Side-chain edits in a nanobody directed at an acyl-CoA thioesterase

A helical glutamate stands out in the binding site of this acyl-CoA thioesterase from an uncultured Pseudoteredinibacter species: its acidic side chain lies against the CDR2 loop of the starting nanobody. Nothing here has been measured, and all structures and outcomes come from computational prediction.

Target sequence: MHQIPILPRSSETNSGGHIGATALSVWFEEGCQAFIVHILPGFDFNYFMARTEQNFLREIFHGTEVSVRNYVHKIGNSSVSIGHQVWQNDQLCSEAISVVVYVSRESNKPAPLPDFVRETLQKHLKPEESDN

Starting nanobody: QVQLQESGGGLVQAGGSLRLSCATSTHLNSIINVAWFRQAPGKEREFVAVLFLATGYTDYANSVKNRFTISRDNAKNTVYLQMNSLKPEDTAVYYCAAKTPSPIEGVDVYRLNWGQGTQVTVSS

In silico complex, binder last:
């Protein structure tokens, strides 16, 4: 699973000394782009964010490194759901889903994922993402 | 619209070092990431390195990993590519590119802005 290390800063905390939801949103947006660059280096994956979901499970504190882990949750025709997990001190602190829609530079409109993109995304599906 | 200016290219012998600079016309805090690409004559442009400016996350092409380092100086609005242990196969025009938010018609699409390039030539 792709992961990025982030050191949460005191400027990202609320008055109680824990990381606020605004900082997490920034981390997830960068997580999406870092993940896409990692798996599709050199490809201009132009997109817009269509939807996000976030779950806050445990407080996250500044001064201790977090791991933001990124994976493919679901693949649509023109969209990709990217999953995120934030871990601190070996504990899952937050989960999120970012739904991004691929946009053709030529038409400036949503377009089907190119075949090689779809194939690459399939290799990064989280193995336990099936629902009953 | 972000303007980018590369500098620091030149001729260097194999095993040598160069540092490329990518100066931006805006504060780095308004930029999502800065990446370096290179293109040798007759070849496709290839990814070299990327720096994500909010988190400091970096990634590298396998061919340059452990030899090249991407970094920043916020006061100068500049991103650097330190290139060590250079090889003749590193010879190319090097481009920096910046990805910025471009909210158009109520959606967040991104703008990819390119510099003009700087030549790096590594002689054997």

Numbering is sequential along each chain and follows no antibody scheme. The glutamate is target Glu30, contacted by binder Phe52 and Thr55. Binder framework residues cover target Val37, Pro41 and Gly42, while CDR3 reaches target Gln33, Tyr47, Phe48 and Arg105. All edits are in the binder, and each candidate is built on and compared with the running best.

(1) Y57G removes a CDR2 tyrosine that hydrogen-bonds to target His2 and rests against target Ile4 and Ala34. The candidate scores far below the starting design, which remains the running best. No reliable binding arrangement emerges. Losing the ring's contacts, and perhaps the added backbone flexibility of glycine, may leave CDR2 poorly anchored.

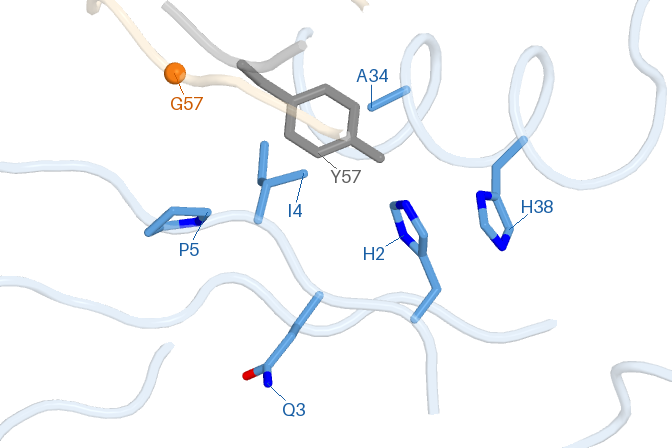
Y57G near target His2, Ile4 and Ala34, with the old side chain in gray, the new one in orange and target residues in blue. Throughout, dashed lines are the polar contacts of just the one model drawn; the text follows the consensus of the predictions, so the two can differ.

(2) N33F replaces a CDR1 asparagine that only grazes target Gln33. Predicted affinity increases greatly, and the candidate becomes the running best. The ring lies against target Gln33 and Val37, probably covering helix surface that asparagine left open. Elsewhere, binder Ile32 and Ile104 reach target Gln33 and Asn108 respectively, and binder Lys99 bonds to the backbone of target Phe45. Binder Tyr57 and Asp59 lose their hydrogen bonds to target His2 and His38.

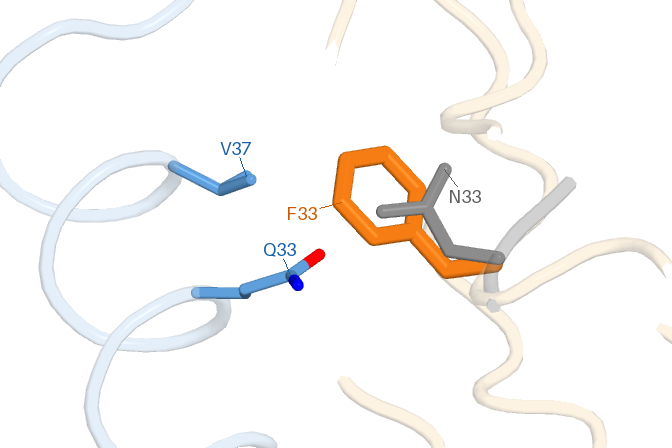
N33F with target Gln33 and Val37.

(3) L112F enlarges a CDR3 leucine that touches target Asp44 and uses its backbone to hydrogen-bond to target Asp44 and Arg105. The edit underperforms in silico and is dropped. Phenylalanine adds contact with target Phe43, but the bond to Asp44 disappears. The bulkier ring may displace the backbone from a favorable position.

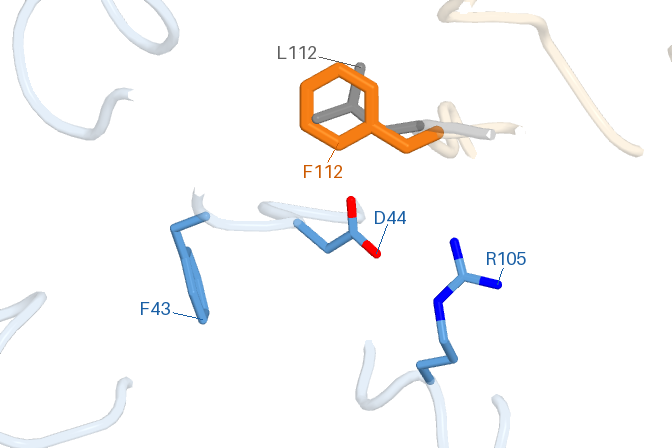
L112F with target Phe43, Asp44 and Arg105.

(4) F33P exchanges the CDR1 ring lying against target Gln33 and Val37 for proline. The edit is predicted to be tolerated, with no clear gain, so phenylalanine stays. Proline touches only target Gln33; binder Ile32 loses that residue, while binder Lys99 gains target Tyr47. Aromaticity thus seems dispensable, and nonpolar contact with Gln33 may be what both residues offer over asparagine.

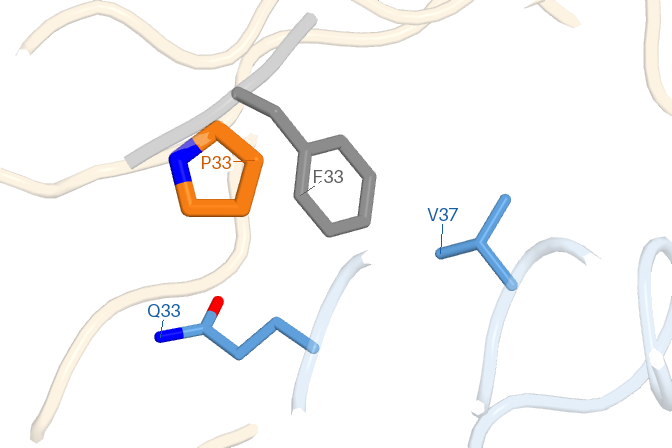
F33P with target Gln33 and Val37.

(5) R111K alters a CDR3 arginine that contacts target Asn46, hydrogen-bonds to target Asn108 and lies against the like-charged target Arg105. The candidate scores about level with the running best and is not adopted. Lysine keeps both asparagine interactions and no longer approaches Arg105, while binder Leu112 loses its packing with target Asp44. Any relief from repulsion may be offset by the lost contacts.

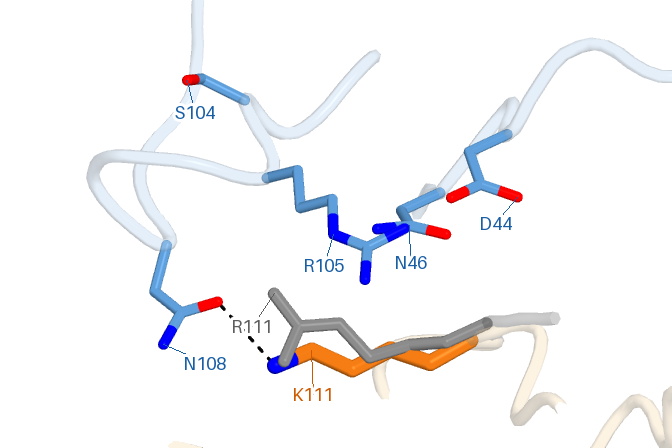
R111K with target Asn46, Arg105 and Asn108.

(6) V109A shortens a CDR3 valine in contact with target Val103. The modelled interface deteriorates sharply, and valine is retained. Alanine touches target Phe48 instead. Its methyl group is probably too small to preserve the hydrophobic fit with Val103.

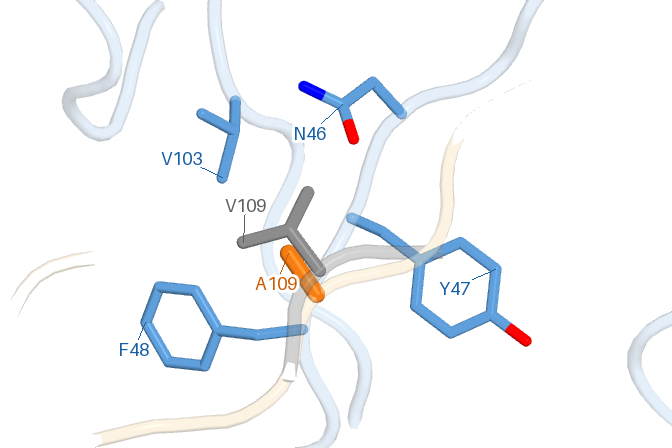
V109A with target Phe48 and Val103.

(7) R111V+L112K changes adjacent CDR3 residues: the arginine engages target Asn46, Arg105 and Asn108, and the leucine target Asp44 and Arg105. The pair is predicted to be severely damaging and is discarded. The nanobody has no dependable placement on the target. Valine cannot form the side-chain bond to Asn108, and lysine could bring positive charge near Arg105, but neither edit is tested alone.

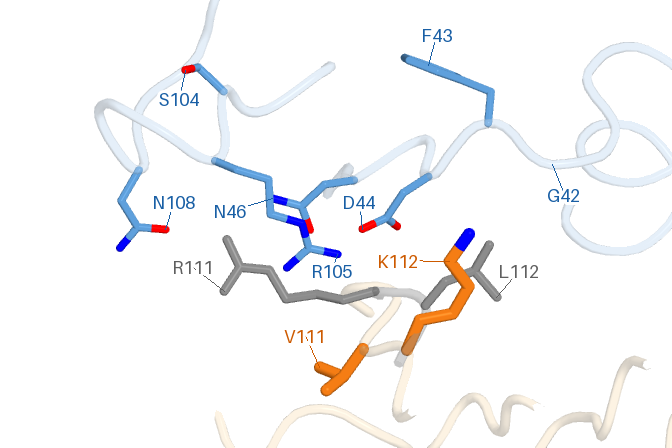
R111V+L112K with target Asp44, Asn46, Arg105 and Asn108.

(8) Y57R+L112N replaces the CDR2 tyrosine, now against target Ile4 and Pro5, and the CDR3 leucine beside target Asp44 and Arg105. The candidate outperforms the running best in silico, and both edits are carried forward. Binder Arg57 touches target Ile6, bonds to the backbone of target Leu7 and forms a salt bridge with target Glu12, although target Arg9 is close. Binder Asn112 bonds to the backbone of target Phe43, and its own backbone to target Asn46 and Arg105. The framework also gains contacts with target Val37 and His38, and binder Thr55 a backbone bond to target Arg9. Better polar pairing plausibly explains the gain, which cannot be assigned to either edit.

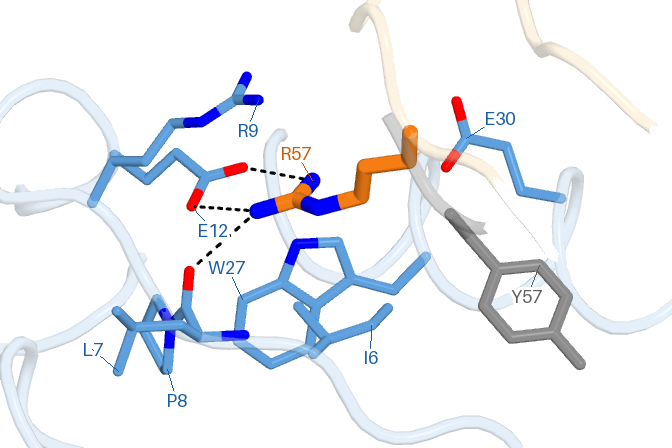
Y57R with target Ile6, Leu7, Arg9, Glu12 and Glu30.

(9) D59N neutralizes a CDR2 aspartate that, in the current model, again hydrogen-bonds to target His38. The edit is predicted to be advantageous and gives a new running best. Asparagine lies against target Ile4 instead, binder Arg57 gains a salt bridge with target Glu30, and binder Phe37 leaves target Gly42. Removing a nearby negative charge may free the arginine to pair with Glu30, and a neutral amide should be easier to place beside isoleucine.

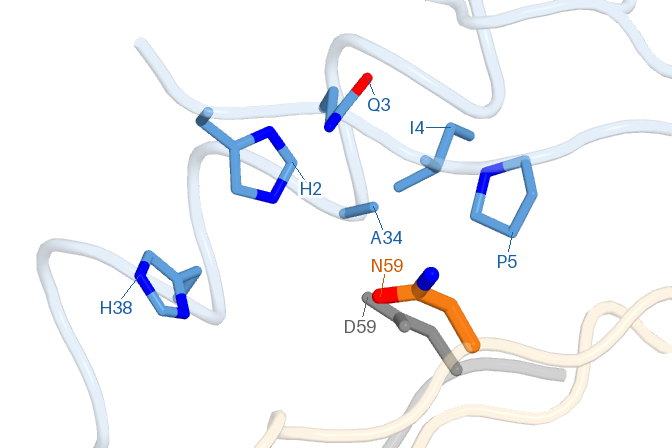
D59N with target Ile4 and His38.

(10) N59G deletes the side chain resting on target Ile4. Predicted affinity decreases steeply, so asparagine remains. Glycine makes no persistent target contact, and binder Lys99 loses a contact it has in the running best, with target Tyr47. Charge removal alone is apparently insufficient; the position seems to need a side chain that reaches the target or steadies CDR2.

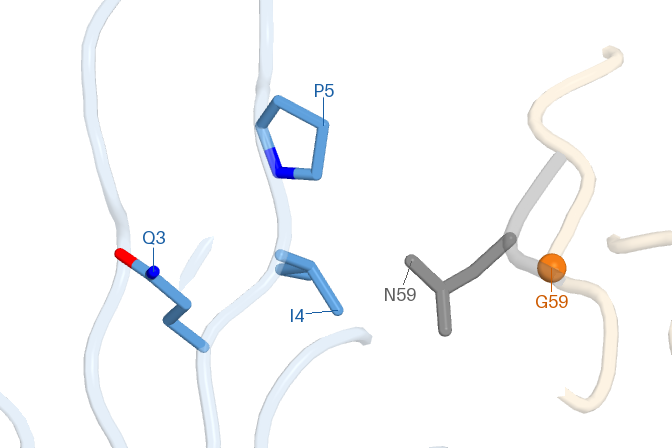
N59G with target Ile4 and Pro5.

(11) R57T replaces the CDR2 arginine that touches target Ile6, Arg9 and Glu30 and forms salt bridges with target Glu12 and Glu30. The candidate scores below the running best and is set aside. Threonine still touches Ile6 and Glu30 and hydrogen-bonds to the latter. A short, neutral side chain probably cannot make up for the salt bridges, even though it avoids repulsion from Arg9.

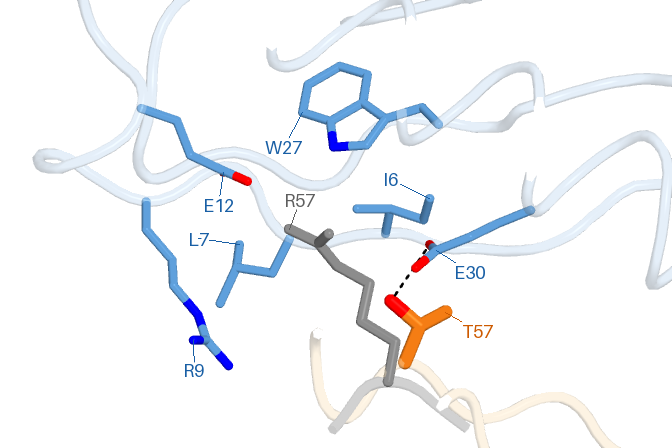
R57T with target Ile6, Arg9, Glu12 and Glu30.

(12) R57A reduces the same arginine, with its salt bridges to target Glu12 and Glu30, to a methyl group. This candidate underperforms by a wide margin in silico, and arginine stays. Alanine makes only marginal contact with Glu30. Together with the threonine and earlier glycine results, this suggests that position 57 needs reach and polar bonding.

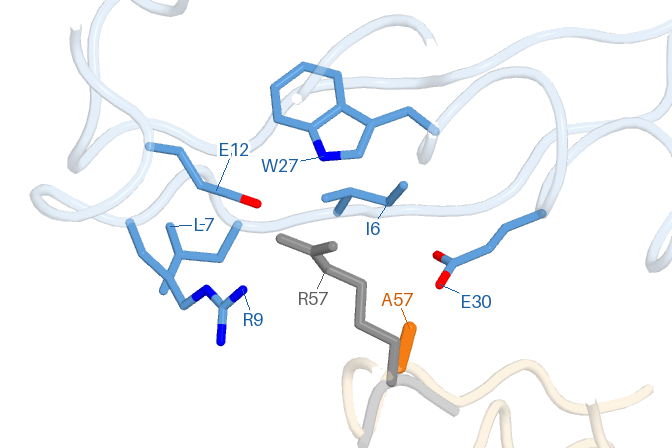
R57A with target Ile6, Glu12 and Glu30.

(13) Y110I replaces a CDR3 tyrosine that hydrogen-bonds to target Glu29, lies against target Tyr47 and pairs with it backbone to backbone. The modelled interface deteriorates, and the edit is not kept. Isoleucine preserves both interactions with Tyr47 but cannot bond to Glu29, and binder Lys99 loses its Tyr47 contact. These losses appear to outweigh new contacts with target Gly42 and Asn46 elsewhere.

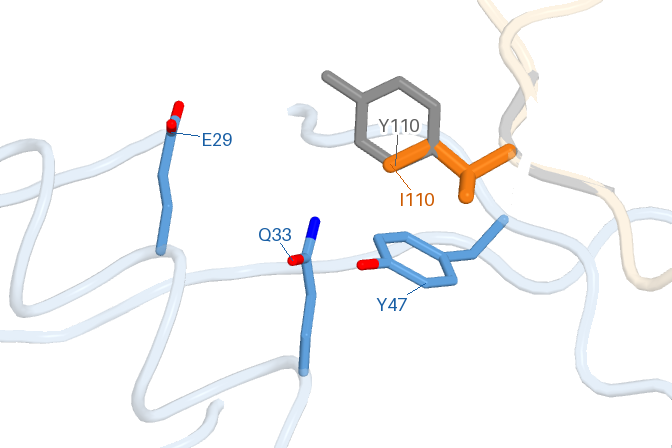
Y110I with target Glu29, Gln33 and Tyr47.

(14) T55S removes a methyl group from a CDR2 threonine that touches and hydrogen-bonds to target Glu30, while its backbone bonds to target Arg9. Predicted affinity is essentially unchanged, and the running best stands. Serine keeps both hydrogen bonds, suggesting that the hydroxyl matters more than the methyl. Packing against Glu30 is lost, as is its salt bridge with binder Arg57, so that bridge may not be essential by itself.

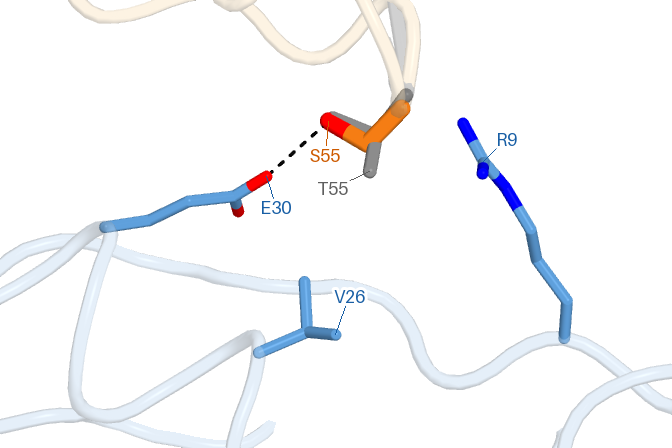
T55S with target Arg9 and Glu30.

(15) N59S+Y110Q changes the CDR2 asparagine against target Ile4 and the CDR3 tyrosine that engages target Glu29 and Tyr47. The combination scores below the running best and is dropped. Serine only brushes Ile4. Glutamine keeps the tyrosine's interactions and adds hydrogen bonds to target Gln33 and Tyr47, while binder Asn112 gains a bond to target Asp44. Weaker Ile4 contact or loss of the aromatic ring could be responsible; the extra bonds do not rescue the pair.

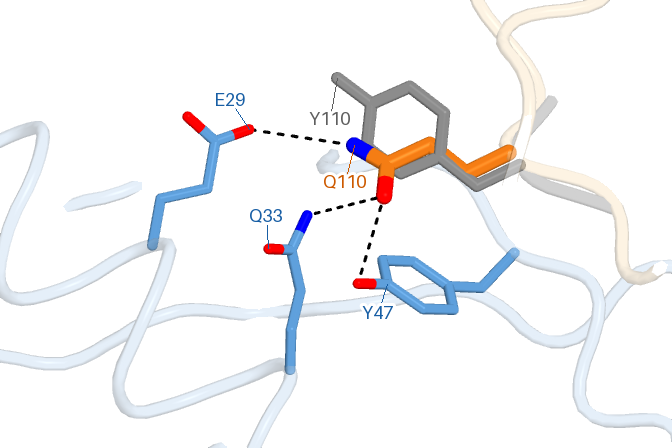
Y110Q with target Glu29, Gln33 and Tyr47.

(16) R111K is repeated in the current background, where the arginine still touches target Asn46, bonds to target Asn108 and sits near target Arg105. It is again predicted to be tolerated without benefit, and arginine is kept. Lysine preserves the asparagine interactions, and binder Arg45 and Asn112 newly engage target Pro41 and Asp44 respectively. Either long, basic side chain seems adequate.

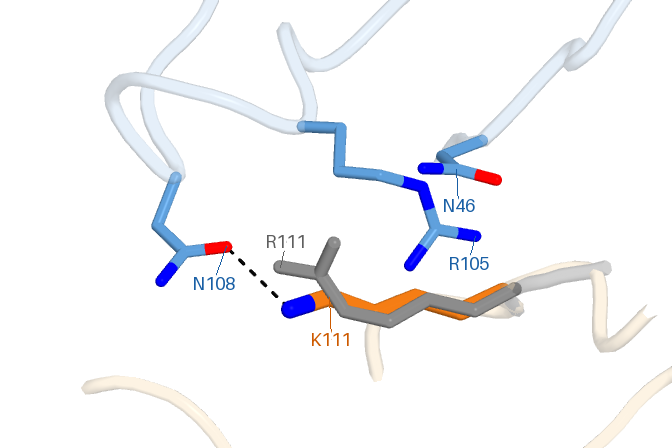
R111K with target Asn46, Arg105 and Asn108.

(17) V109I adds a carbon to the CDR3 valine that contacts target Val103. Predicted affinity decreases, leaving the running best unchanged. Isoleucine retains Val103 and also touches target Asn108, so the contacts alone do not explain the decline. Given the alanine result, the space may be closely matched to valine.

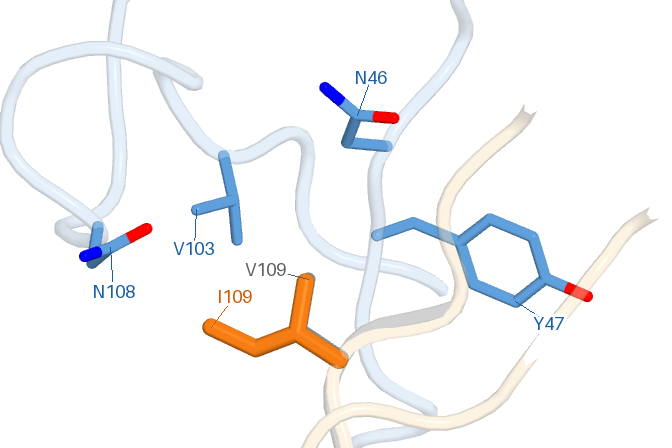
V109I with target Val103 and Asn108.

(18) Y110T substitutes a small residue for the tyrosine bonded to target Glu29 and paired with target Tyr47. The edit is predicted to be highly damaging and is discarded. Threonine makes only slight contact with target Asn46 and Tyr47, losing both the Glu29 bond and the backbone pairing. Binder Lys99 and Asn112 lose their bonds to the backbone of target Phe45 and Phe43, and neighboring contacts shift. Threonine is probably too small to hold CDR3 in register, which the larger isoleucine and glutamine still largely do.

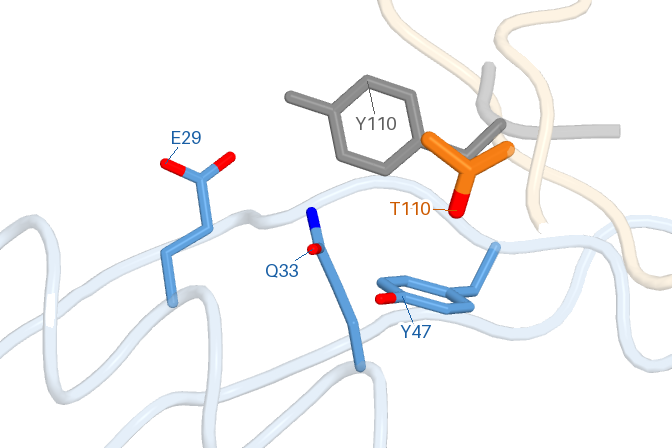
Y110T with target Glu29, Gln33 and Tyr47.

The best design overall is candidate 9, carrying N33F+Y57R+D59N+L112N. It scores far above the starting nanobody, and its interface is predicted with confidence.

Final nanobody: QVQLQESGGGLVQAGGSLRLSCATSTHLNSIIFVAWFRQAPGKEREFVAVLFLATGRTNYANSVKNRFTISRDNAKNTVYLQMNSLKPEDTAVYYCAAKTPSPIEGVDVYRNNWGQGTQVTVSS

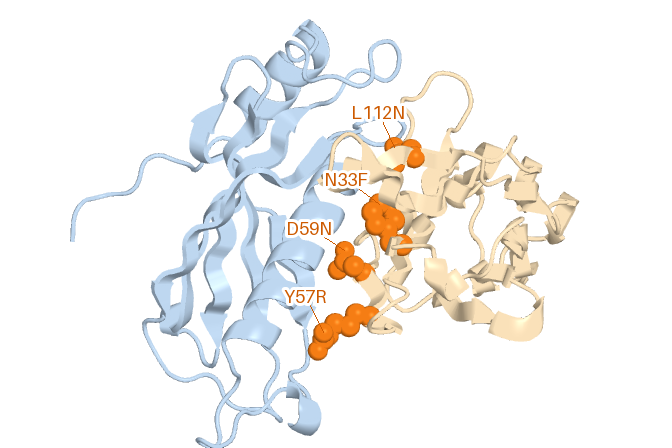
The final complex, with the target in pale blue, the binder in pale orange and side chains that differ from the start as orange spheres.

For this target, the predictions favor a CDR2 that complements the acidic patch: arginine at binder position 57 for target Glu12 and Glu30, a small hydroxyl side chain at 55 for Glu30, and neutral asparagine at 59 against target Ile4. Beside target Gln33, they favor a nonpolar residue at binder position 33, with phenylalanine and proline comparable. Binder Phe37, Phe47 and Phe52 cover the same helix, although they are never varied.

In CDR3, the predictions favor valine at binder position 109 against target Val103, tyrosine at 110 to engage both target Glu29 and Tyr47, and arginine or lysine at 111 for target Asn46 and Asn108. Asparagine at 112 bonds to the target backbone, but its benefit is seen only together with Y57R. The changes to avoid are short side chains at binder position 57, glycine at 59, shrinking or enlarging Val109, isoleucine or threonine at 110, phenylalanine at 112, and the pairs R111V+L112K and N59S+Y110Q.